# Minibinder substitutions against a bacterial reactive intermediate/imine deaminase

The target was a bacterial reactive intermediate/imine deaminase.

Target sequence: MSKKIISTDKAPQAVGPYSQAVVLEKLNLIFVSGQIALTPGSKELIRGGIVEETKQVLENLKNILEEAGSALEKVVKTTVFLRSMDDFGLMNETYNQYFKSNFPARSTVQVPALPKGARVEIEAIAYRE

Starting binder: DELEETLKRLEADLAETFGSAVRARLRQIGEGEVLVNMIAPDEKARSLIENMISFLRLVLNPKGKVEVKVRARRRGGYTYVTIHARPLDAHDQ

In silico complex, binder last:
Amino acid sequence: MSKKIISTDKAPQAVGPYSQAVVLEKLNLIFVSGQIALTPGSKELIRGGIVEETKQVLENLKNILEEAGSALEKVVKTTVFLRSMDDFGLMNETYNQYFKSNFPARSTVQVPALPKGARVEIEAIAYRE
Amino acid sequence: DELEETLKRLEADLAETFGSAVRARLRQIGEGEVLVNMIAPDEKARSLIENMISFLRLVLNPKGKVEVKVRARRRGGYTYVTIHARPLDAHDQ
Repeated sequence: MSKKIISTDKAPQAVGPYSQAVVLEKLNLIFVSGQIALTPGSKELIRGGIVEETKQVLENLKNILEEAGSALEKVVKTTVFLRSMDDFGLMNETYNQYFKSNFPARSTVQVPALPKGARVEIEAIAYRE
Repeated sequence: DELEETLKRLEADLAETFGSAVRARLRQIGEGEVLVNMIAPDEKARSLIENMISFLRLVLNPKGKVEVKVRARRRGGYTYVTIHARPLDAHDQ
């Protein structure tokens, strides 16, 4: 079983001991690191609330998946980490603008803190052909 | 229509999130025009207004401009909010 490291300039760079994503090549399974609302090339969170952050997080996931030869439509599992469950409704409807049908399996949980004070972090597991 | 379904889902998700603490009604009042009536505790109102505006911009005109008018009045620990949003194109500027 070999693993392939995914890296793209179209998503925030991995600035620590992790990869943007890892592909298990024999299984064509992709594990994408939890994304927060940074833009490519920036070390700062975008300005805005939960809607803007969720949008940016999902754009980052999309770009990483495309680099891995996959797409949002091939995501099978997401885990959503929220700083506050008050944000659930607007996170959920923003998410539904990106996942329209055949939804991934999902967990959503509240956490005491996220990197850089983010409101949301999402990680994903996907397949490719 | 897709917008109408999105507004109904958001109403339901807000009710699930807040129970009776936040009351929201979102209605399409014209092609692509949305009226929001919301009552929220003062401590939650600012964040909800800002996030609602962001959501309406996303779903009404993600690549363009959205005209948004907000009226808010505080009374008895609650903020009563009306948001009217409509998409703009280049000639509506």

All structures and binding effects described here were predicted by a model, not measured in experiments.

## Binder side chains around target Leu90

Methionine in place of binder Leu10, with isoleucine in place of Asn51, was predicted to be highly unfavorable for binding. In the parent, here the starting design, Leu10 on helix 1 lay against target Leu90 and Glu93. Binder Asn51 on helix 2 touched target Ile50 and Leu90 and hydrogen-bonded to the Ile50 backbone. Isoleucine's side chain cannot form that bond, but the mutant could not be placed reliably on the target, and neither substitution could be singled out. Both were dropped.

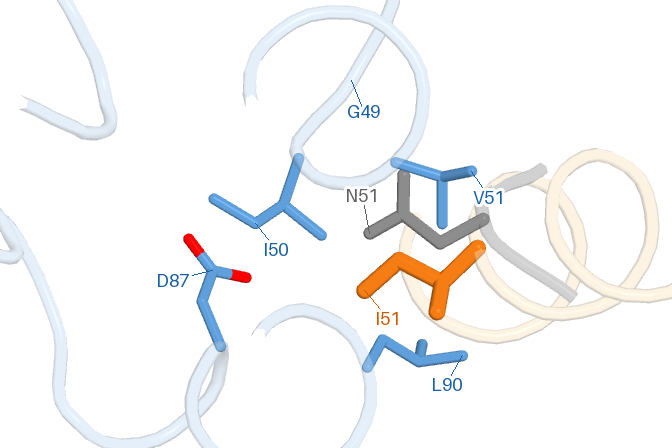
Isoleucine (orange) in place of binder Asn51 (gray), overlaid on the parent's pose, with target residues including Ile50, Val51 and Leu90 in blue. Only one of the repeated predictions is pictured each time, with dashes for its possible hydrogen bonds; some don't hold up in repeat predictions, and the text doesn't count them.

Introduced into the parent alone, phenylalanine in place of Asn51 produced a large loss in predicted binding. The model found no convincing arrangement for the complex, and the parent was kept. The space beside target Ile50 and Leu90 may suit a compact amide better than a bulky ring, even though both neighbors are hydrophobic.

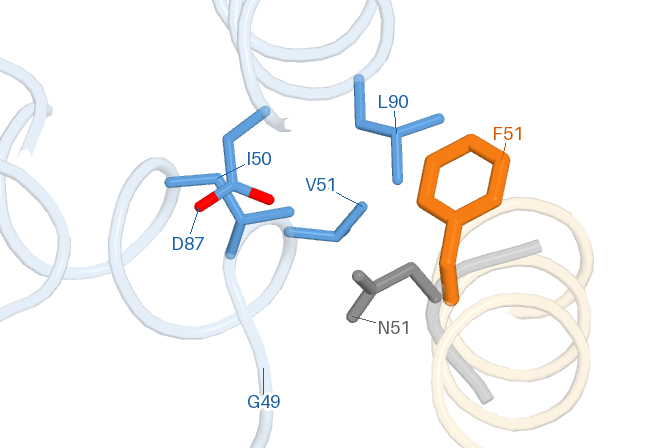
Phenylalanine in place of binder Asn51, with target Ile50, Val51, Asp87 and Leu90.

## The target's acidic stretch, Asp86 to Glu93

With lysine in place of binder Arg9 and arginine in place of Ser47, the model indicated that binding would probably be improved. Arg9 had formed a salt bridge with target Glu93, whereas lysine only grazed target Glu93 and Asn96. Ser47 had made no lasting contact, but arginine reached target Asp87 and formed a salt bridge, despite the positive charge of target Arg119 nearby. The new bridge plausibly outweighed the lost one, although the two substitutions were not separated. This mutant became the parent.

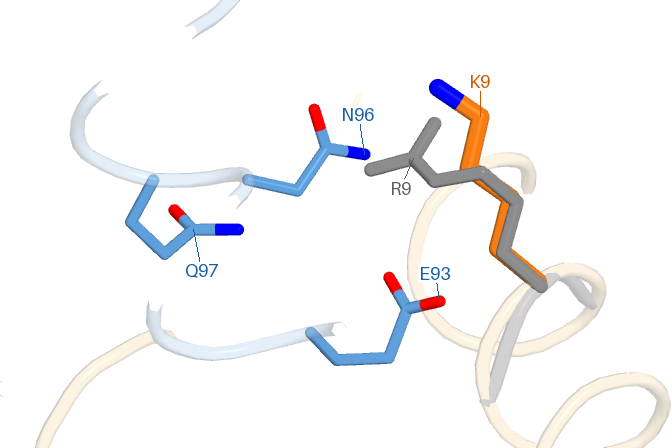
Lysine in place of binder Arg9, with target Glu93, Asn96 and Gln97.

Histidine in place of binder Asp13 registered as a large predicted regression from the parent. The aspartate, on helix 1, had rested against target Gly89, Asn92 and Glu93, hydrogen-bonding to Asn92 but sitting close to the like charge of Glu93. Histidine kept those contacts and added a hydrogen bond to Glu93, while binder Thr17 lost its bond to the backbone of target Gly89. The larger ring may have disturbed the close approach of the helices, so Asp13 stayed.

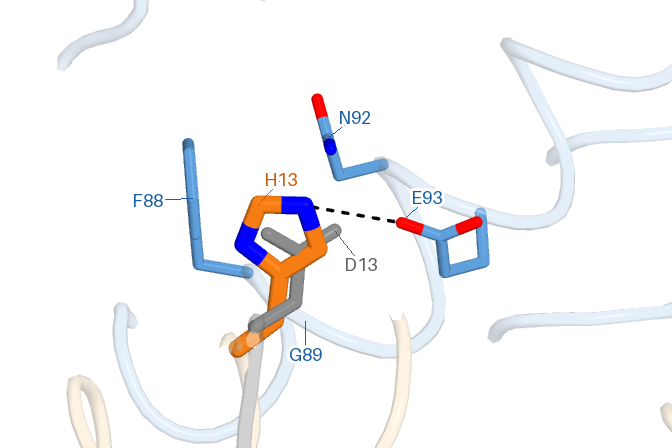
Histidine in place of binder Asp13, with target Phe88, Gly89, Asn92 and Glu93.

For arginine in place of binder Lys9 together with alanine in place of Lys44, the model expected binding to fall sharply. It gave no dependable structure for the complex, and the pair was discarded. Alanine could not keep the salt bridge from binder Lys44 to target Asp86. That seemed the likelier cause, since arginine at position 9 had been accommodated in the starting binder, but this mutant could not establish it.

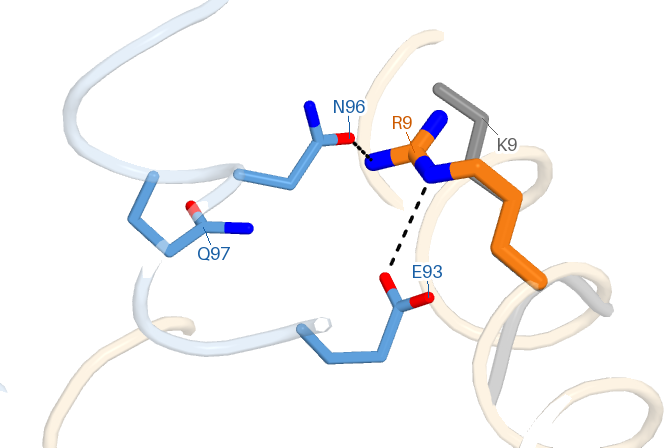
Arginine in place of binder Lys9, with target Glu93, Asn96 and Gln97.

## The target's Leu90 patch and neighboring Asp86

The computed outcome of lysine in place of binder Leu10 and leucine in place of Asn51 was a severely destabilized complex. Both original residues had touched target Leu90, and the mutant's position on the target was uncertain. Bringing a charge to this hydrophobic patch, losing the amide at position 51, or both could have been responsible. Neither substitution was retained.

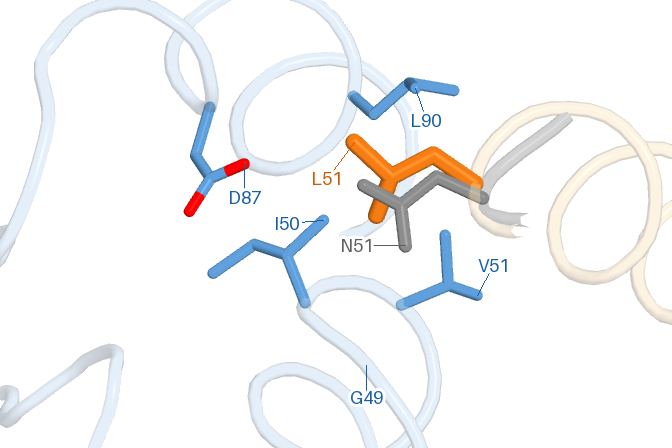
Leucine in place of binder Asn51, overlaid on the parent's pose, with target Ile50, Val51 and Leu90.

Glutamate in place of binder Phe55 was modelled as strongly unfavorable. The parent's ring extended from helix 2 onto target Leu90 and Glu93, whereas the mutant had no well-defined binding mode. Glutamate probably gave up nonpolar contact with the leucine while setting one negative charge beside another. Phe55 was kept.

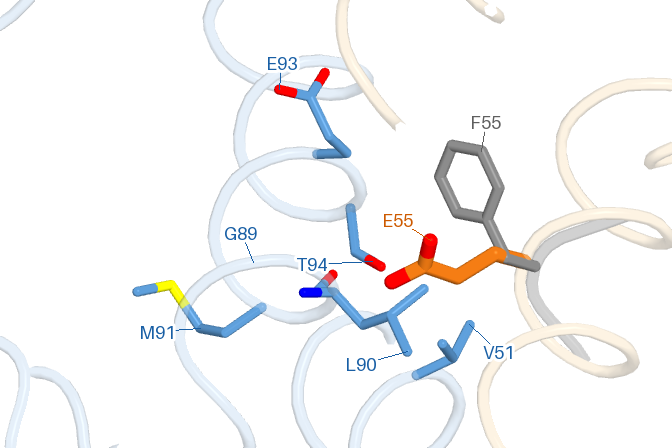
Glutamate in place of binder Phe55, overlaid on the parent's pose, with target Val51, Leu90, Glu93 and Thr94.

Introduced into the parent, isoleucine in place of Lys44 produced a large loss in computed binding. The salt bridge to target Asp86 disappeared, and isoleucine made no consistent contact of its own. This single substitution supported the idea that position 44 needed a long, positively charged side chain, which the earlier alanine had also lacked. Lys44 remained.

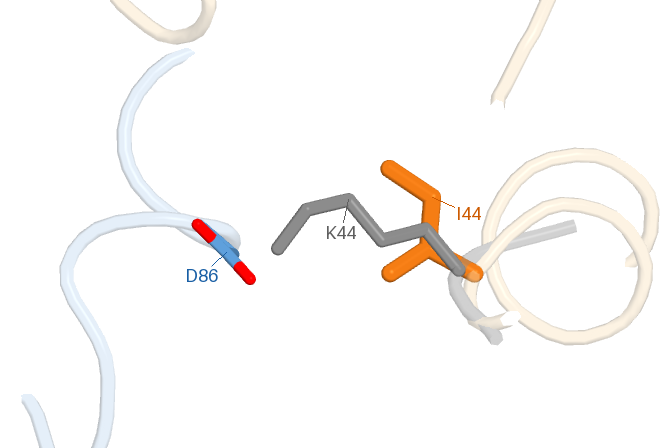
Isoleucine in place of binder Lys44, with target Asp86.

With glutamine in place of binder Phe55, the prediction was that binding would probably be badly compromised. Again no trustworthy complex emerged, and the parent stood. Glutamine is roughly glutamate's size but uncharged, so repulsion from target Glu93 could not account for both results. Loss of the ring's broad nonpolar contact with target Leu90 was the simpler shared explanation.

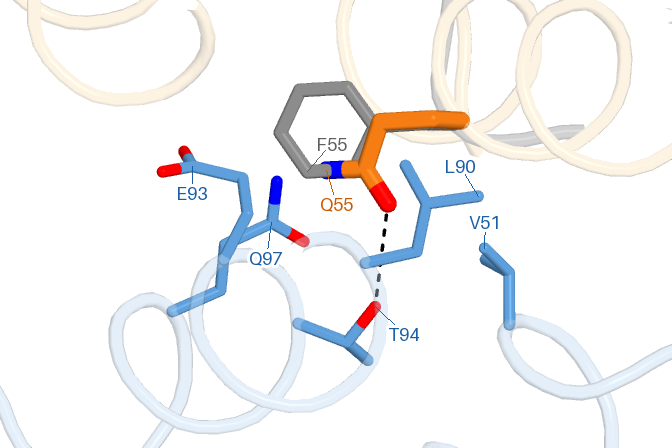
Glutamine in place of binder Phe55, with target Val51, Leu90, Glu93 and Gln97.

Methionine in place of binder Leu10, combined with asparagine in place of Phe18, was a major regression from the parent in the model. These helix 1 residues had covered separate spots, with Leu10 on target Leu90 and Glu93, and Phe18 on target Asp86. The mutant could not be positioned with confidence and was set aside. Methionine had now appeared in two poor mutants, but never alone, so its own effect was unresolved.

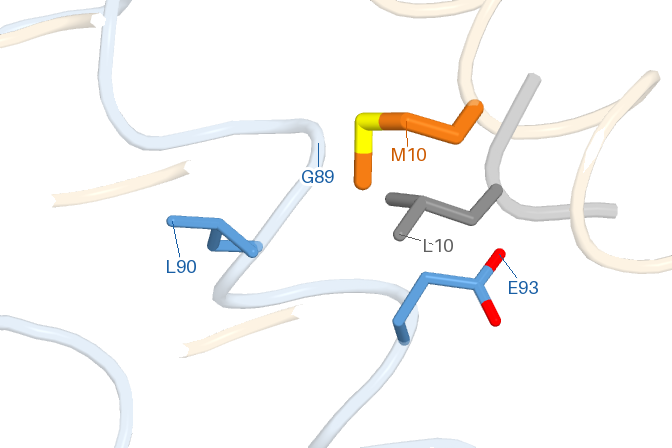
Methionine in place of binder Leu10, with target Gly89, Leu90 and Glu93.

## Polar contacts with target Glu52 and Asn92

For glutamine in place of binder Ser54, the model expected binding to fall steeply. The serine, on helix 2, had touched target Val51 and hydrogen-bonded to target Glu52. Glutamine touched both without forming the bond, and binder Phe55 gained contact with target Val51. A short hydroxyl side chain at hydrogen-bonding distance was apparently worth more than the added contact, and Ser54 was kept.

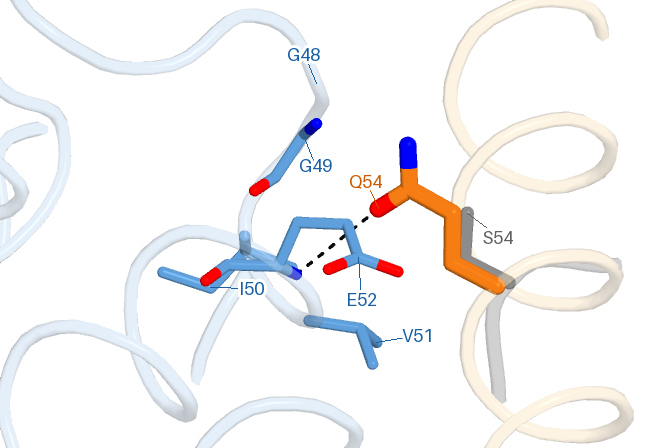
Glutamine in place of binder Ser54, with target Ile50, Val51 and Glu52.

The predicted outcome of serine in place of binder Asp13 was a more stable complex. Serine stayed against target Gly89 and Glu93, preserved the hydrogen bond to target Asn92, and formed another to Glu93, where aspartate had presented a like charge. Histidine had made both bonds too and fared far worse, which suggested that removing the charge helped only if the side chain stayed small. Ser13 joined Lys9 and Arg47 in the new parent.

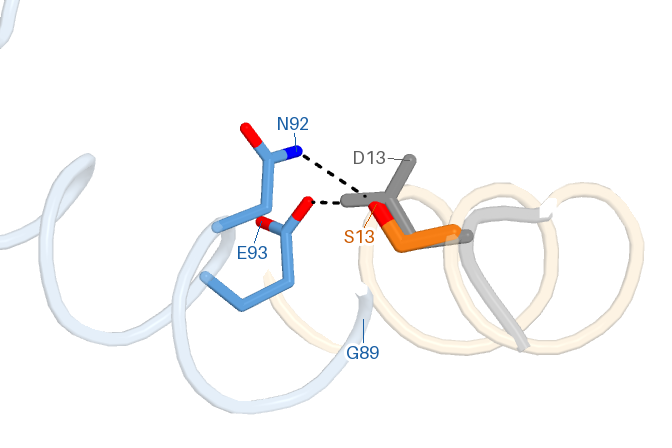
Serine in place of binder Asp13, with target Gly89, Asn92 and Glu93.

## The binder's aromatic contacts and a loop

Glutamine in place of binder Phe18 was predicted to be very unfavorable. It still lay against target Asp86 and added a hydrogen bond to that residue's backbone, and binder Asn51 regained its bond to the backbone of target Ile50. However, binder Ser13 lost its bond to target Asn92 and its close fit against target Glu93, while binder Thr17 shifted from target Asp86 to Phe88. The phenyl ring may therefore have helped seat helix 1, and it was retained.

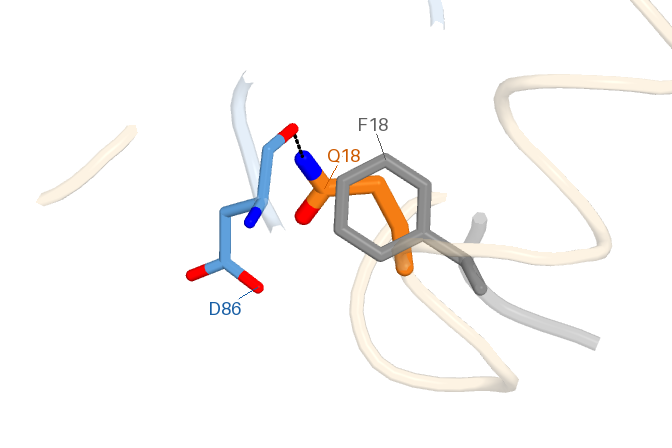
Glutamine in place of binder Phe18, with target Asp86.

Introduced together into the parent, arginine in place of Lys9 and tryptophan in place of Phe55 produced a loss in modelled binding. Arginine restored the salt bridge to target Glu93. Tryptophan kept the phenylalanine's contacts, reached target Val51 and hydrogen-bonded to the Glu93 backbone, while binder Leu58 gained contact with target Thr94 and Gln97. Against these gains, binder Glu2 lost its salt bridge to target Lys100. The contacts did not clearly explain the decline, and neither substitution was carried forward.

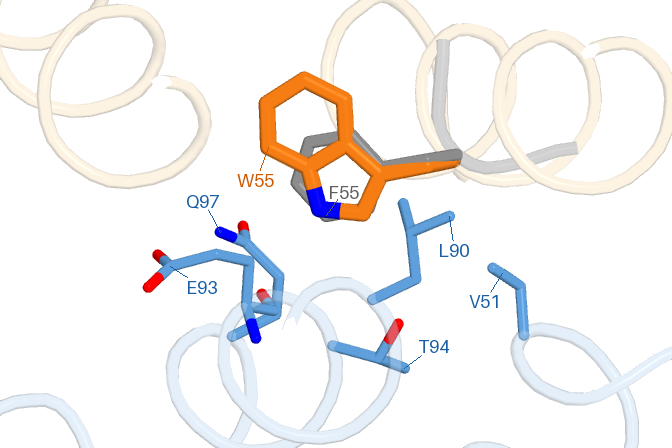
Tryptophan in place of binder Phe55, with target Val51, Leu90, Glu93, Thr94 and Gln97.

With methionine in place of binder Asn51 and tyrosine in place of Phe55, the model suggested that binding would be severely compromised. Both original side chains had met target Leu90, and the mutant yielded no reliable view of new contacts. The result matched those of other mutants with hydrophobic residues at position 51, although tyrosine's added hydroxyl could also have contributed. The parent was unchanged.

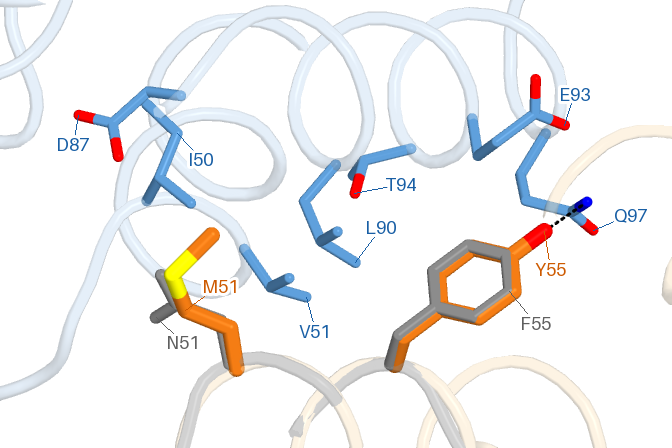
Tyrosine in place of binder Phe55 and methionine in place of Asn51, with target Ile50, Val51, Leu90 and Glu93.

Lysine in place of binder Gly32 registered as essentially no change from the parent in predicted binding. Neither residue made a persistent contact with the target from this loop position, which probably explained the neutral result. Glycine was kept.

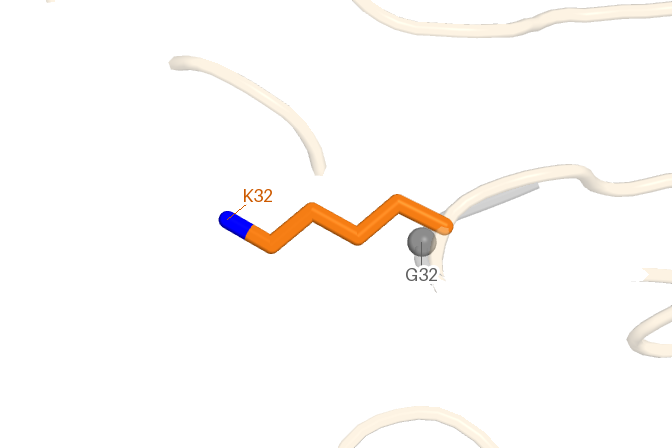
Lysine in place of binder Gly32, with no target residue near enough to be shown.

## The whole interface

The best design carried lysine in place of Arg9, serine in place of Asp13 and arginine in place of Ser47. Its predicted binding was far better than that of the starting binder, and its interface was modelled with confidence.

Final binder: DELEETLKKLEASLAETFGSAVRARLRQIGEGEVLVNMIAPDEKARRLIENMISFLRLVLNPKGKVEVKVRARRRGGYTYVTIHARPLDAHDQ

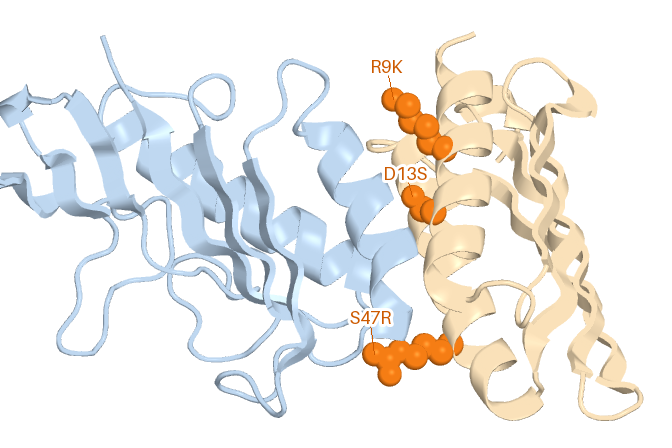
The final complex, with the target in pale blue, the binder in pale orange and the side chains that differ from the start as orange spheres.

The predictions favored a binder that surrounded target Leu90 with Leu10, Asn51 and Phe55. Position 55 did best with phenylalanine and poorly with glutamate or glutamine. Every mutant with a hydrophobic replacement for Asn51 fared far worse, though only phenylalanine was tested alone, and Leu10 was never changed by itself.

Along the target's acidic stretch, the model preferred positive side chains on helix 2, with binder Lys44 paired to target Asp86 and binder Arg47, which arrived together with Lys9, paired to target Asp87. It also favored binder Phe18 beside Asp86, and small hydrogen-bonding serines at binder positions 13 and 54. Binder Glu2, Thr17, Leu58 and Val59 completed the interface but were not varied.

The predictions argued against enlarging either serine, placing an acid beside target Glu93, removing the charge at binder position 44, or exchanging either interface phenylalanine for a polar amide, even where the replacement offered an extra hydrogen bond.